User: A histidine lies in the helical site I'm studying, on an HPt domain-containing protein from Rhodobacterales. My binder is an antibody Fv.

Target: MTDYAEKVLQIRHRFLANLEQRLGGIEAEIRRVEQGAPGAAADLHLALHDLTGNAAMLGLDEMTAEARRGLAVLEGGRLEAEAGRAAALDDIRASVARLLELKK

Starting binder: VH: EVQLVESGGGLVQPGGSLRLSCAASGFTISDYGIHWVRQAPGKGLEWVASINLEYDITSYADSVKGRFTISADTSKNTAYLQMNSLRAEDTAVYYCARTSYPYFGLVIRFPYWGQGTLVTVSS VL: DIQMTQSPSSLSASVGDRVTITCRASQSIGNNLAWYQQKPGKAPKLLIYSARYLLSGVPSRFSGSRSGTDFTLTISSLQPEDFATYYCQQAGFIGEPSTFGQGTKVEIK

Backbone model:
């Protein structure tokens, strides 16, 4: 087959090999949101959006679906009001935990 | 704090060569994509070249293919653009830019830019 | 290569005006579009990613939208610091070329 298909498989392999480190970065953004850091919610959204898009491009369907569930929490506006923010962040953490389990 | 500092610009005659440097701090270049984007005087932005050390991928705009080579030295946390066979139309401010966080930035966009370095190709 | 056509090339507006800039992709790019602001003598600054999401620290008067291959940047109430040239970018994917629109210069009267 083509060099392009081989390159995509190499990217997928490296993506999965470093997934735990990448998810650790998302956990750090969750902590920044909890601490009220300026812009943290937007930074968390960017991180989850990129994770979702990367997983989709690489054909990682289960990971895409799980990342999209976490992203939907943010896009539902649940972090905008202080009431319910902690529960919303816990829902995002649960998605991260499930993403780590999918790697195993 | 993320910083990118370009250097190595200057005046060069047509057919000459020049090497630009992009010194990075506040992040490790092997974890991100580094790109060169140029802007001719009074003109818009033109993407030139990219290197991603994590995925071992380089790419070039058609206008510079075969003449420019992008590389990196991880021990110095620095990317380079070797420009050979320079032409008048290569005259521009050259910016280096870093891709998005988190790691594994497969979609290319540039939240961080250097200050630019001017390359003038003239007799 | 995907071509990005921006319009208008320039415009003049007053403080408080609603400003709209359009970018059209030559083929479908989904939401893979970014917007940049560039002030004279400065590097570009990323404002919007994935067609509609604001980067951290970008004022809420900026917004982006998509309809098919047409993308719009809107400034709801123009401020003096918004005098700049704006570029759209087909963000591309790793290993592929990325392309910018020609730019839209916004002048404040």
């Amino acid at each position: 087959m083509t060099d392009y298909a081989e390159k995509v498989l190499q990217i997928r392999h490296r993506f999965l090999a470093n997934l735990e480190q990448r998810l650790g970065g998302i956990e750090a953004e969750i902590r920044r949101v909890e601490q009220g850091a300026p812009g943290a919610a937007a930074d968390l959204h960017l991180a989850l959006h990129d994770l979702t898009g990367n997983a989709a491009m690489l054909g990682l369907d289960e990971m895409t679906a799980e990342a999209r569930r976490g992203l939907a929490v943010l896009e539902g506006g649940r972090l905008e009001a202080e009431a319910g923010r902690a529960a919303a962040l816990d829902d995002i953490r649960a998605s991260v935990a499930r993403l780590l389990e999918l790697k195993k | 704090e993320v910083q990118l500092v370009e250097s190595g610009g200057g005046l060069v005659q047509p057919g000459g060569s020049l090497r630009l440097s992009c010194a990075a701090s506040g992040f490790t270049i092997s974890d991100y994509g580094i790109h060169w984007v140029r802007q001719a005087p009074g003109k818009g932005l033109e993407w030139v070249a990219s290197i991603n050390l994590e995925y071992d991928i380089t790419s070039y705009a058609d206008s510079v293919k075969g003449r420019f080579t992008i590389s990196a030295d991880t021990s110095k946390n620095t990317a380079y653009l070797q420009m050979n066979s320079l032409r008048a139309e290569d005259t521009a401010v050259y910016y280096c830019a870093r891709t998005s966080y988190p790691y594994f930035g497969l979609v290319i966009r540039f939240p961080y830019w250097g200050q630019g370095t001017l390359v003038t190709v003239s007799s | 290569d995907i071509q990005m056509t921006q319009s208008p090339s320039s415009l003049s507006a007053s403080v408080g005006d609603r400003v709209t800039i359009t970018c059209r992709a030559s083929q479908s790019i989904g939401n893979n579009l970014a917007w940049y602001q560039q002030k004279p003598g400065k590097a570009p600054k990323l404002l919007i990613y994935s067609a509609r999401y604001l980067l951290s620290g970008v004022p809420s008067r900026f917004s982006g939208s998509r309809s098919g291959t047409d993308f719009t940047l809107t400034i709801s109430s123009l401020q003096p610091e918004d005098f700049a040239t704006y570029y759209c970018q087909q963000a591309g994917f790793i290993g592929e070329p990325s392309t910018f629109g020609q730019g839209t210069k916004v002048e404040i009267k």

How should I read the trials?

Model: Every structure and binding effect here is a computational prediction, not a measurement. Each trial is compared with the template, the best design so far. Binder residues carry HC or LC, for heavy or light chain, and unlabelled residues are the target's. Numbering is sequential along each chain, not by an antibody scheme.

User: HC Y55 rests against I11 and R14, and HC S100 grazes D50. Would HC Y55L + HC S100Q make a weaker binder?

Model: Yes, it is predicted to be weaker, so the template stays. No reliable pose emerges to show which swap is responsible.

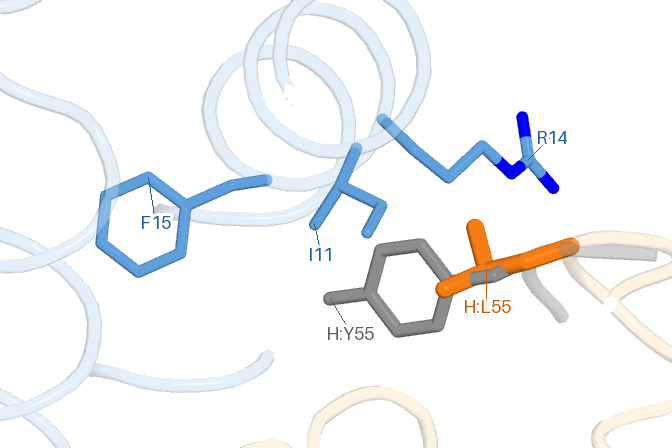
HC Y55L beside I11, R14 and F15, with the old side chain gray, the new one orange and target residues blue. In every panel, a dashed line is a polar contact in that particular model; a bond that most other predictions lack is treated as absent in the text.

User: LC G95, in CDR-L3, has no steady contact. Does LC G95L make the binder stickier?

Model: Yes, stickier in the model, and it becomes the template. Leucine reaches Y4, K7 and I11, probably burying greasy surface that glycine leaves uncovered. Elsewhere, HC Y101 trades G25 for D43 and L46.

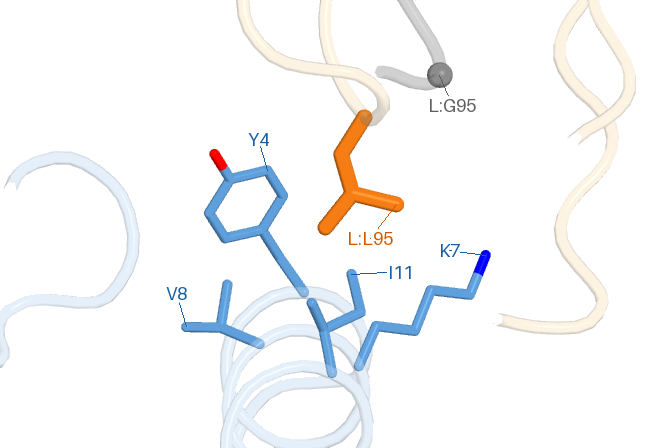
LC G95L near Y4, K7, V8 and I11.

User: HC E54 hydrogen-bonds to R14 through backbone and salt-bridges R22. HC F104 lies against R22, D50 and L51. Describe how HC E54Q + HC F104E binds.

Model: More weakly than the template, by prediction, so both are dropped. The glutamine loses the R22 salt bridge. The new glutamate makes its own, but sits close to the like-charged D50. Either change could be costly.

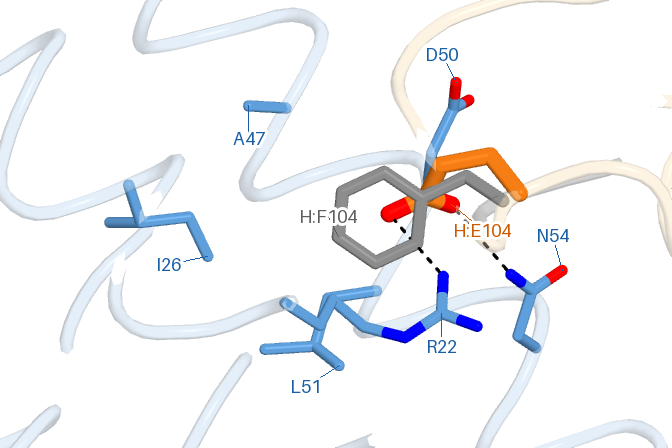
HC F104E among R22, D50, L51 and N54.

User: Could HC F104L, replacing that same CDR-H3 ring, weaken the interaction?

Model: Unlikely; the model has it stronger, and this is the new template. Leucine nestles against D50, L51 and N54, with a backbone hydrogen bond to N54, while HC S100 gains L46 and D50. A compact, branched side chain may let the loop seat better.

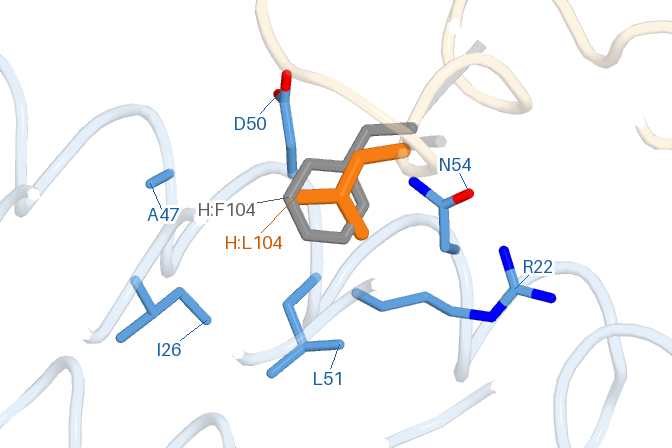
HC F104L among R22, D50, L51 and N54.

User: Would HC E54D, shortening the CDR-H2 acid that meets R14 and R22, give a weaker binder?

Model: Not weaker, just equivalent in the prediction, and the template stays. Aspartate preserves both interactions, suggesting that either length of acid serves.

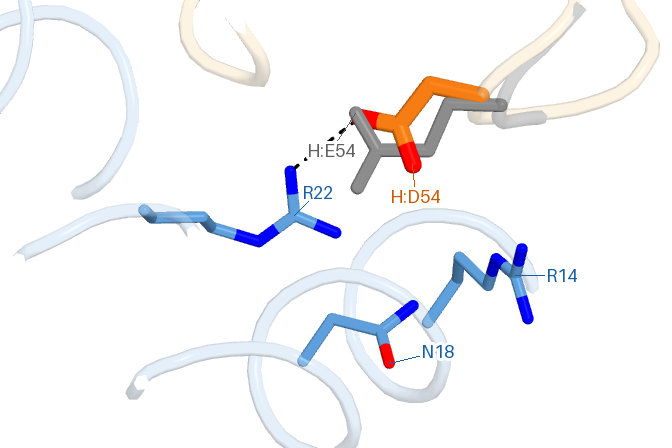
HC E54D beside R14, N18 and R22.

User: HC R109 forms a salt bridge with D50. Does HC R109S make the binder stickier?

Model: No, it is computed to be far less sticky and is discarded. Serine makes no steady contact, and gains elsewhere, including a salt bridge from LC R52 to E75, do not compensate. D50 probably needs a positive partner when the binder covers it.

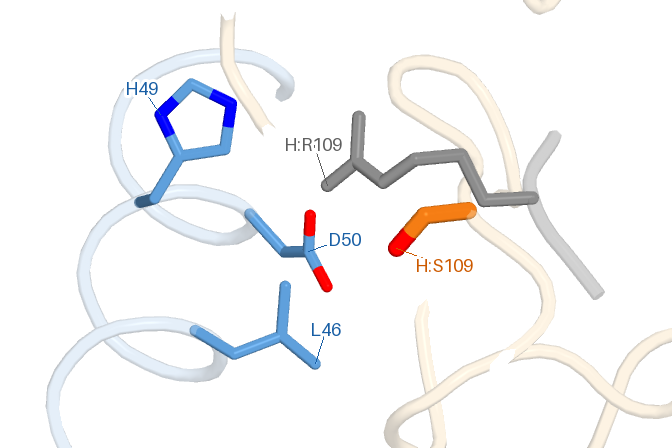
HC R109S near L46, H49 and D50.

User: HC Y55 touches I11 and R14, with hydrogen bonds to R14 and R22. HC V107 covers G53 and M57. How does HC Y55F + HC V107I compare?

Model: It is predicted to bind more tightly, and both swaps join the template. Phenylalanine gives up those hydrogen bonds but lies against I11, R14, F15 and R22, while isoleucine keeps the valine's partners. Better nonpolar packing is plausible, though neither swap can claim the credit alone.

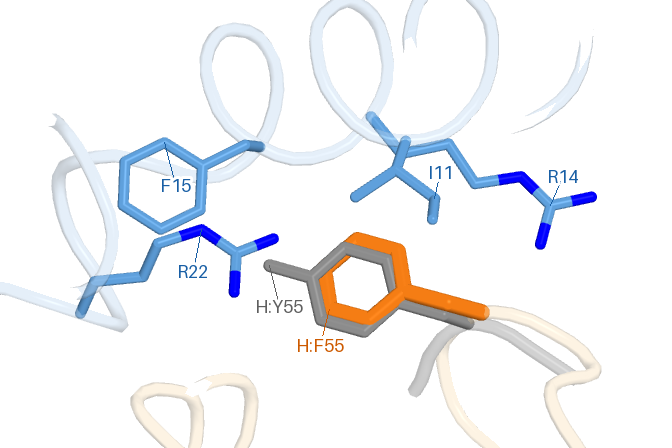
HC Y55F against I11, R14, F15 and R22.

User: HC Y101 leans on E29, L46 and A47, and hydrogen-bonds to E29 and the D43 backbone. Could HC Y101R weaken the interaction?

Model: Yes, the model expects so, and tyrosine stays. Arginine salt-bridges E29 but loses L46 and D43. The charge pair apparently cannot replace a ring that both packs and hydrogen-bonds.

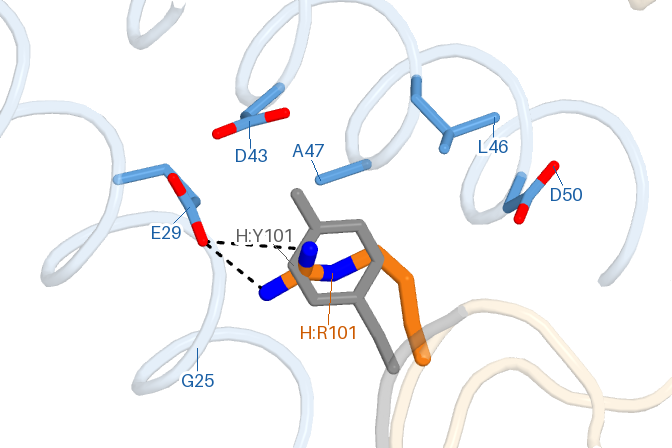
HC Y101R near E29, D43, L46 and A47.

User: HC T99 has no steady hold on the target. Would HC T99G make a weaker binder?

Model: The predicted binding is about the same, so threonine remains. Glycine makes no steady contact either, and the CDR-H3 loop seems to tolerate the change.

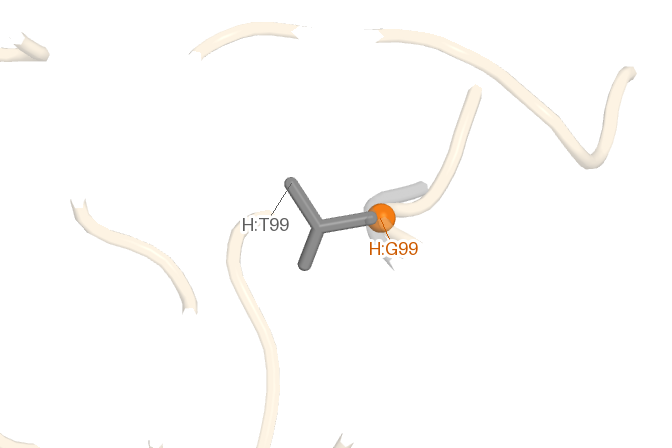
HC T99G, with no target residue close enough to draw.

User: HC Y103 sits against Q21 and R22, with a backbone hydrogen bond to R22. Is HC Y103L stickier?

Model: No, less sticky in the model, so it is left out. The same contacts persist and do not explain the loss. Perhaps a flat ring covers these long side chains better.

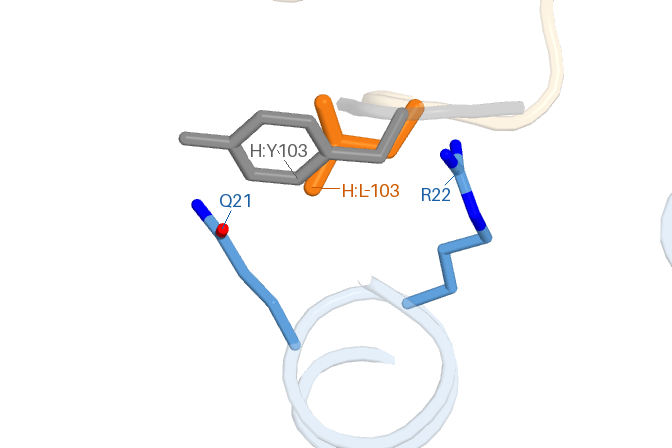
HC Y103L beside Q21 and R22.

User: HC I29 and HC G33, in CDR-H1, lack steady contacts. LC E96 touches and hydrogen-bonds to Y4. Describe the binding of HC I29V + HC G33A + LC E96F.

Model: It is computed to be tighter, and all three enter the template. Phenylalanine meets Y4 without the hydrogen bond. The HC swaps still make no steady contact, but HC F55 and HC D56 gain backbone hydrogen bonds to K7, while LC L95 lets go of I11. Ring packing or loop reshaping could be responsible; the trial cannot separate them.

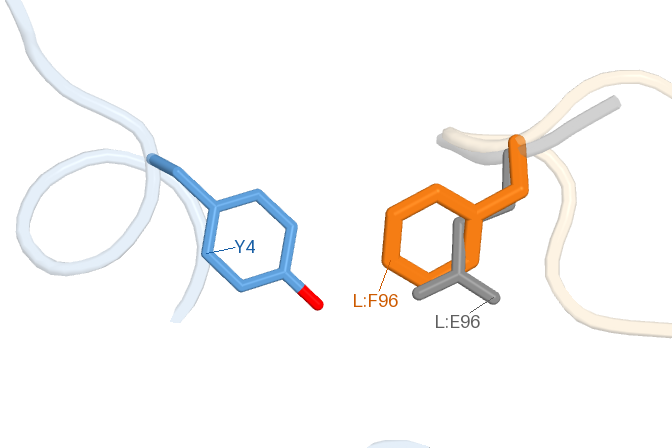
LC E96F next to Y4.

User: LC F96 now rests on Y4. Could LC F96Y weaken the interaction?

Model: Unlikely; the prediction stays similar, and phenylalanine is kept. Tyrosine adds a hydrogen bond to Y4, which may merely replace one to water.

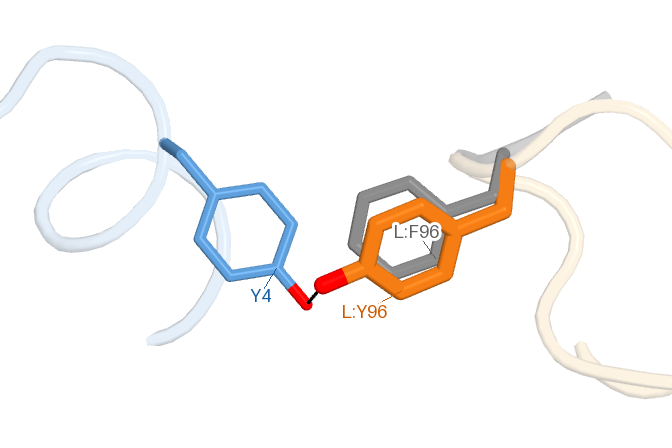
LC F96Y next to Y4.

User: HC S100 touches L46, and HC L104 fits among F15, D50, L51 and N54. Framework residue LC Y49 covers H45, L46 and H49, hydrogen-bonding to H45 and the L46 backbone. Would HC S100L + HC L104M + LC Y49V bind more weakly?

Model: Yes, far more weakly in the model, so none is kept. The new leucine still touches L46, but methionine shifts toward R22 and I26, losing N54, and valine retains only L46. Either loss may matter, as may the vanished CDR-H2 bonds to K7.

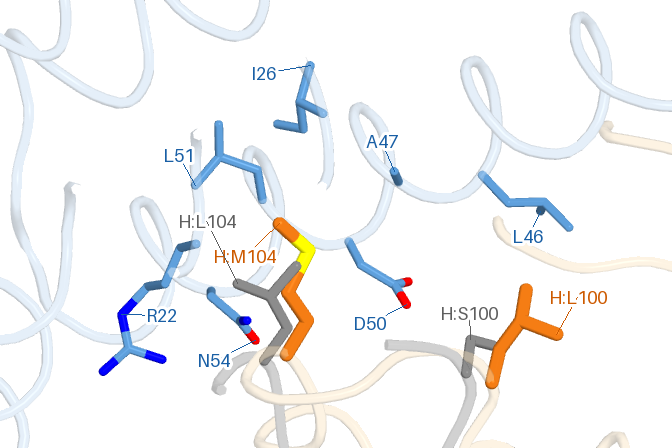
HC L104M and HC S100L near R22, I26, L46, L51 and N54.

User: HC D56 bonds to K7 through backbone and salt-bridges R14. HC L106 contacts I11, F15, N54 and L58. LC Y53 lies on H45 and hydrogen-bonds to E75. Does HC D56E + HC L106F + LC Y53L make it stickier?

Model: No, it is predicted to be much less sticky, and the template stands. Glutamate only brushes R14, phenylalanine loses F15, and leucine loses E75. Each swap gives something up, so the cost may be shared.

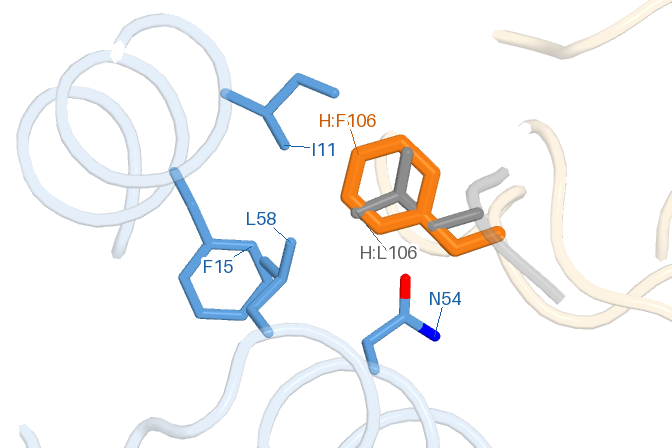
HC L106F among I11, F15, N54 and L58.

User: HC I57 touches I11, and LC S50 hydrogen-bonds to H49. Describe how HC I57M + LC S50R compares.

Model: Its modelled binding is far weaker, and both are set aside. Methionine keeps I11 and adds K7. Arginine still touches H49 but loses the hydrogen bond and approaches the positive R68. Repulsion is a plausible cause, though not an isolated one.

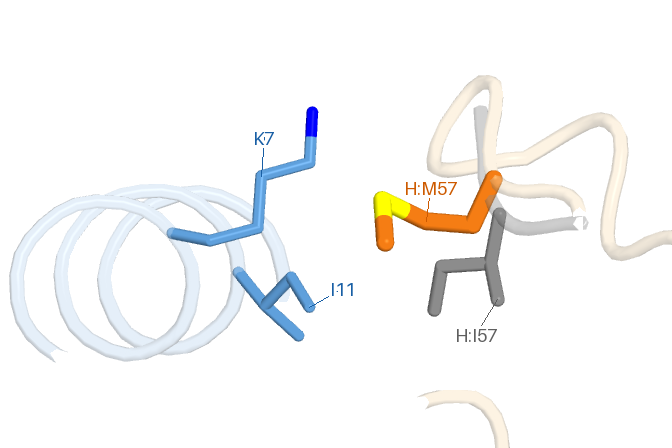
HC I57M beside K7 and I11.

User: HC I57 meets I11, HC I107 covers G53, N54 and M57, and LC Y53 spans H45 and E75. Could HC I57D + HC I107S + LC Y53H weaken the interaction?

Model: Yes, greatly by prediction, so the template is unchanged. There is no trustworthy pose to inspect. Putting polar side chains against I11 and M57 may well sacrifice hydrophobic burial.

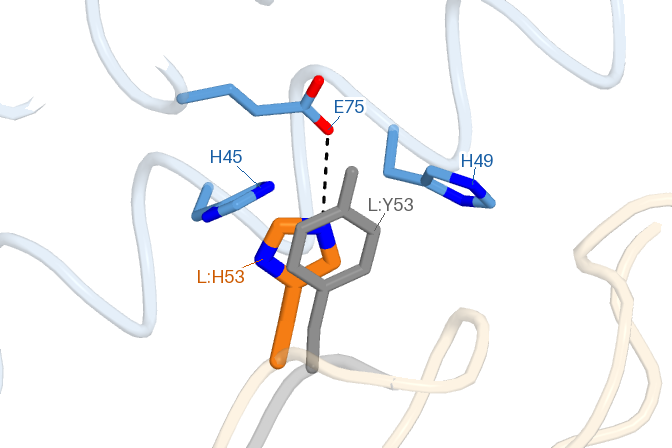
LC Y53H near H45, H49 and E75.

User: HC F55 lies over I11, R14 and F15, with a backbone bond to K7. LC Y49 is hydrogen-bonded to H45 and L46. Would HC F55L + LC Y49W make a weaker binder?

Model: Yes, a far weaker one in the model, and neither carries forward. Leucine loses F15 and K7. Tryptophan covers the tyrosine's patch without its hydrogen bonds. Both positions seem to want more than hydrophobic bulk, although their effects are entangled.

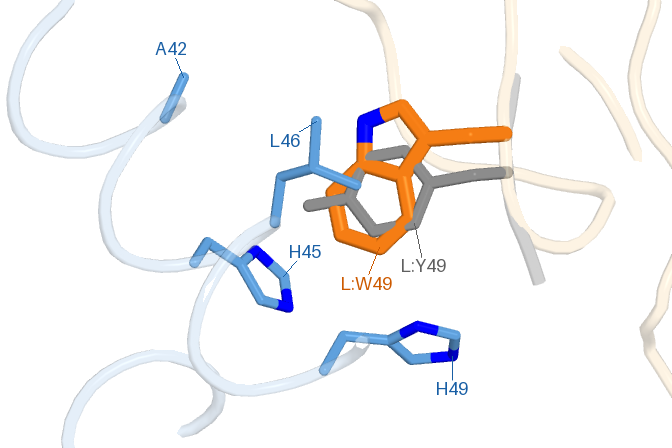
LC Y49W near A42, H45, L46 and H49.

User: HC E54 engages R14 and R22, HC I57 touches I11, and LC S56 skims G39, A42 and D43. Is HC E54Q + HC I57E + LC S56V stickier?

Model: No, it is computed to be far less sticky and is dropped. The pose shifts: glutamine only grazes Q21, the new glutamate salt-bridges R14, and valine meets A42. HC F55 loses K7, I11 and F15, so the rearranged charges may pull CDR-H2 off its hydrophobic patch.

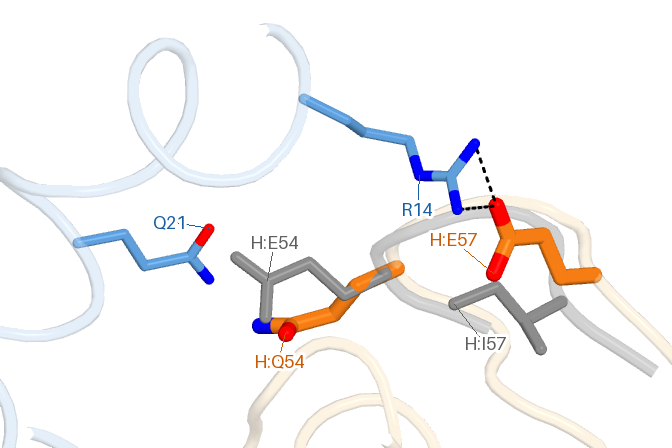
HC E54Q and HC I57E near R14 and Q21, with the old binder laid onto the new pose.

User: Which design comes out best overall?

Model: The one carrying HC I29V + HC G33A + HC Y55F + HC F104L + HC V107I + LC G95L + LC E96F. It is predicted to bind far better than the start, with a confidently modelled interface.

Final binder: VH: EVQLVESGGGLVQPGGSLRLSCAASGFTVSDYAIHWVRQAPGKGLEWVASINLEFDITSYADSVKGRFTISADTSKNTAYLQMNSLRAEDTAVYYCARTSYPYLGLIIRFPYWGQGTLVTVSS VL: DIQMTQSPSSLSASVGDRVTITCRASQSIGNNLAWYQQKPGKAPKLLIYSARYLLSGVPSRFSGSRSGTDFTLTISSLQPEDFATYYCQQAGFILFPSTFGQGTKVEIK

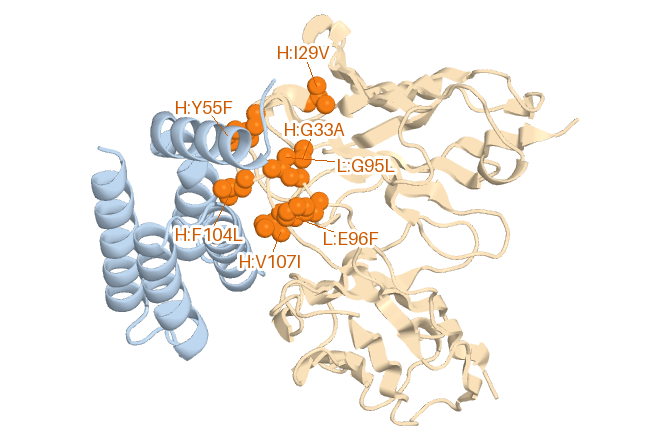
The final complex, with the target pale blue, the binder pale orange and the side chains that differ from the start as orange spheres.

User: What does this target want from a binder?

Model: The predictions favor nonpolar cover from Y4 across I11 and F15 to L51, M57 and L58, edged with matching charges. The clearest single-swap support is for leucine at LC 95 and HC 104, arginine at HC 109 facing D50, and tyrosine at HC 101 and HC 103. Either acid suits HC 54 beside R22, and either phenylalanine or tyrosine suits LC 96 beside Y4.

Combined swaps suggest, less firmly, keeping HC F55, HC I57, HC L106 and HC I107 for packing, HC D56 for R14, and LC Y49, LC S50 and LC Y53 for hydrogen bonds around H45, H49 and E75.

The predictions argue against leaving D50 unpaired or trading contacting tyrosines for leucine or arginine. More tentatively, avoid acids near D50 or I11 and positive charge near R68.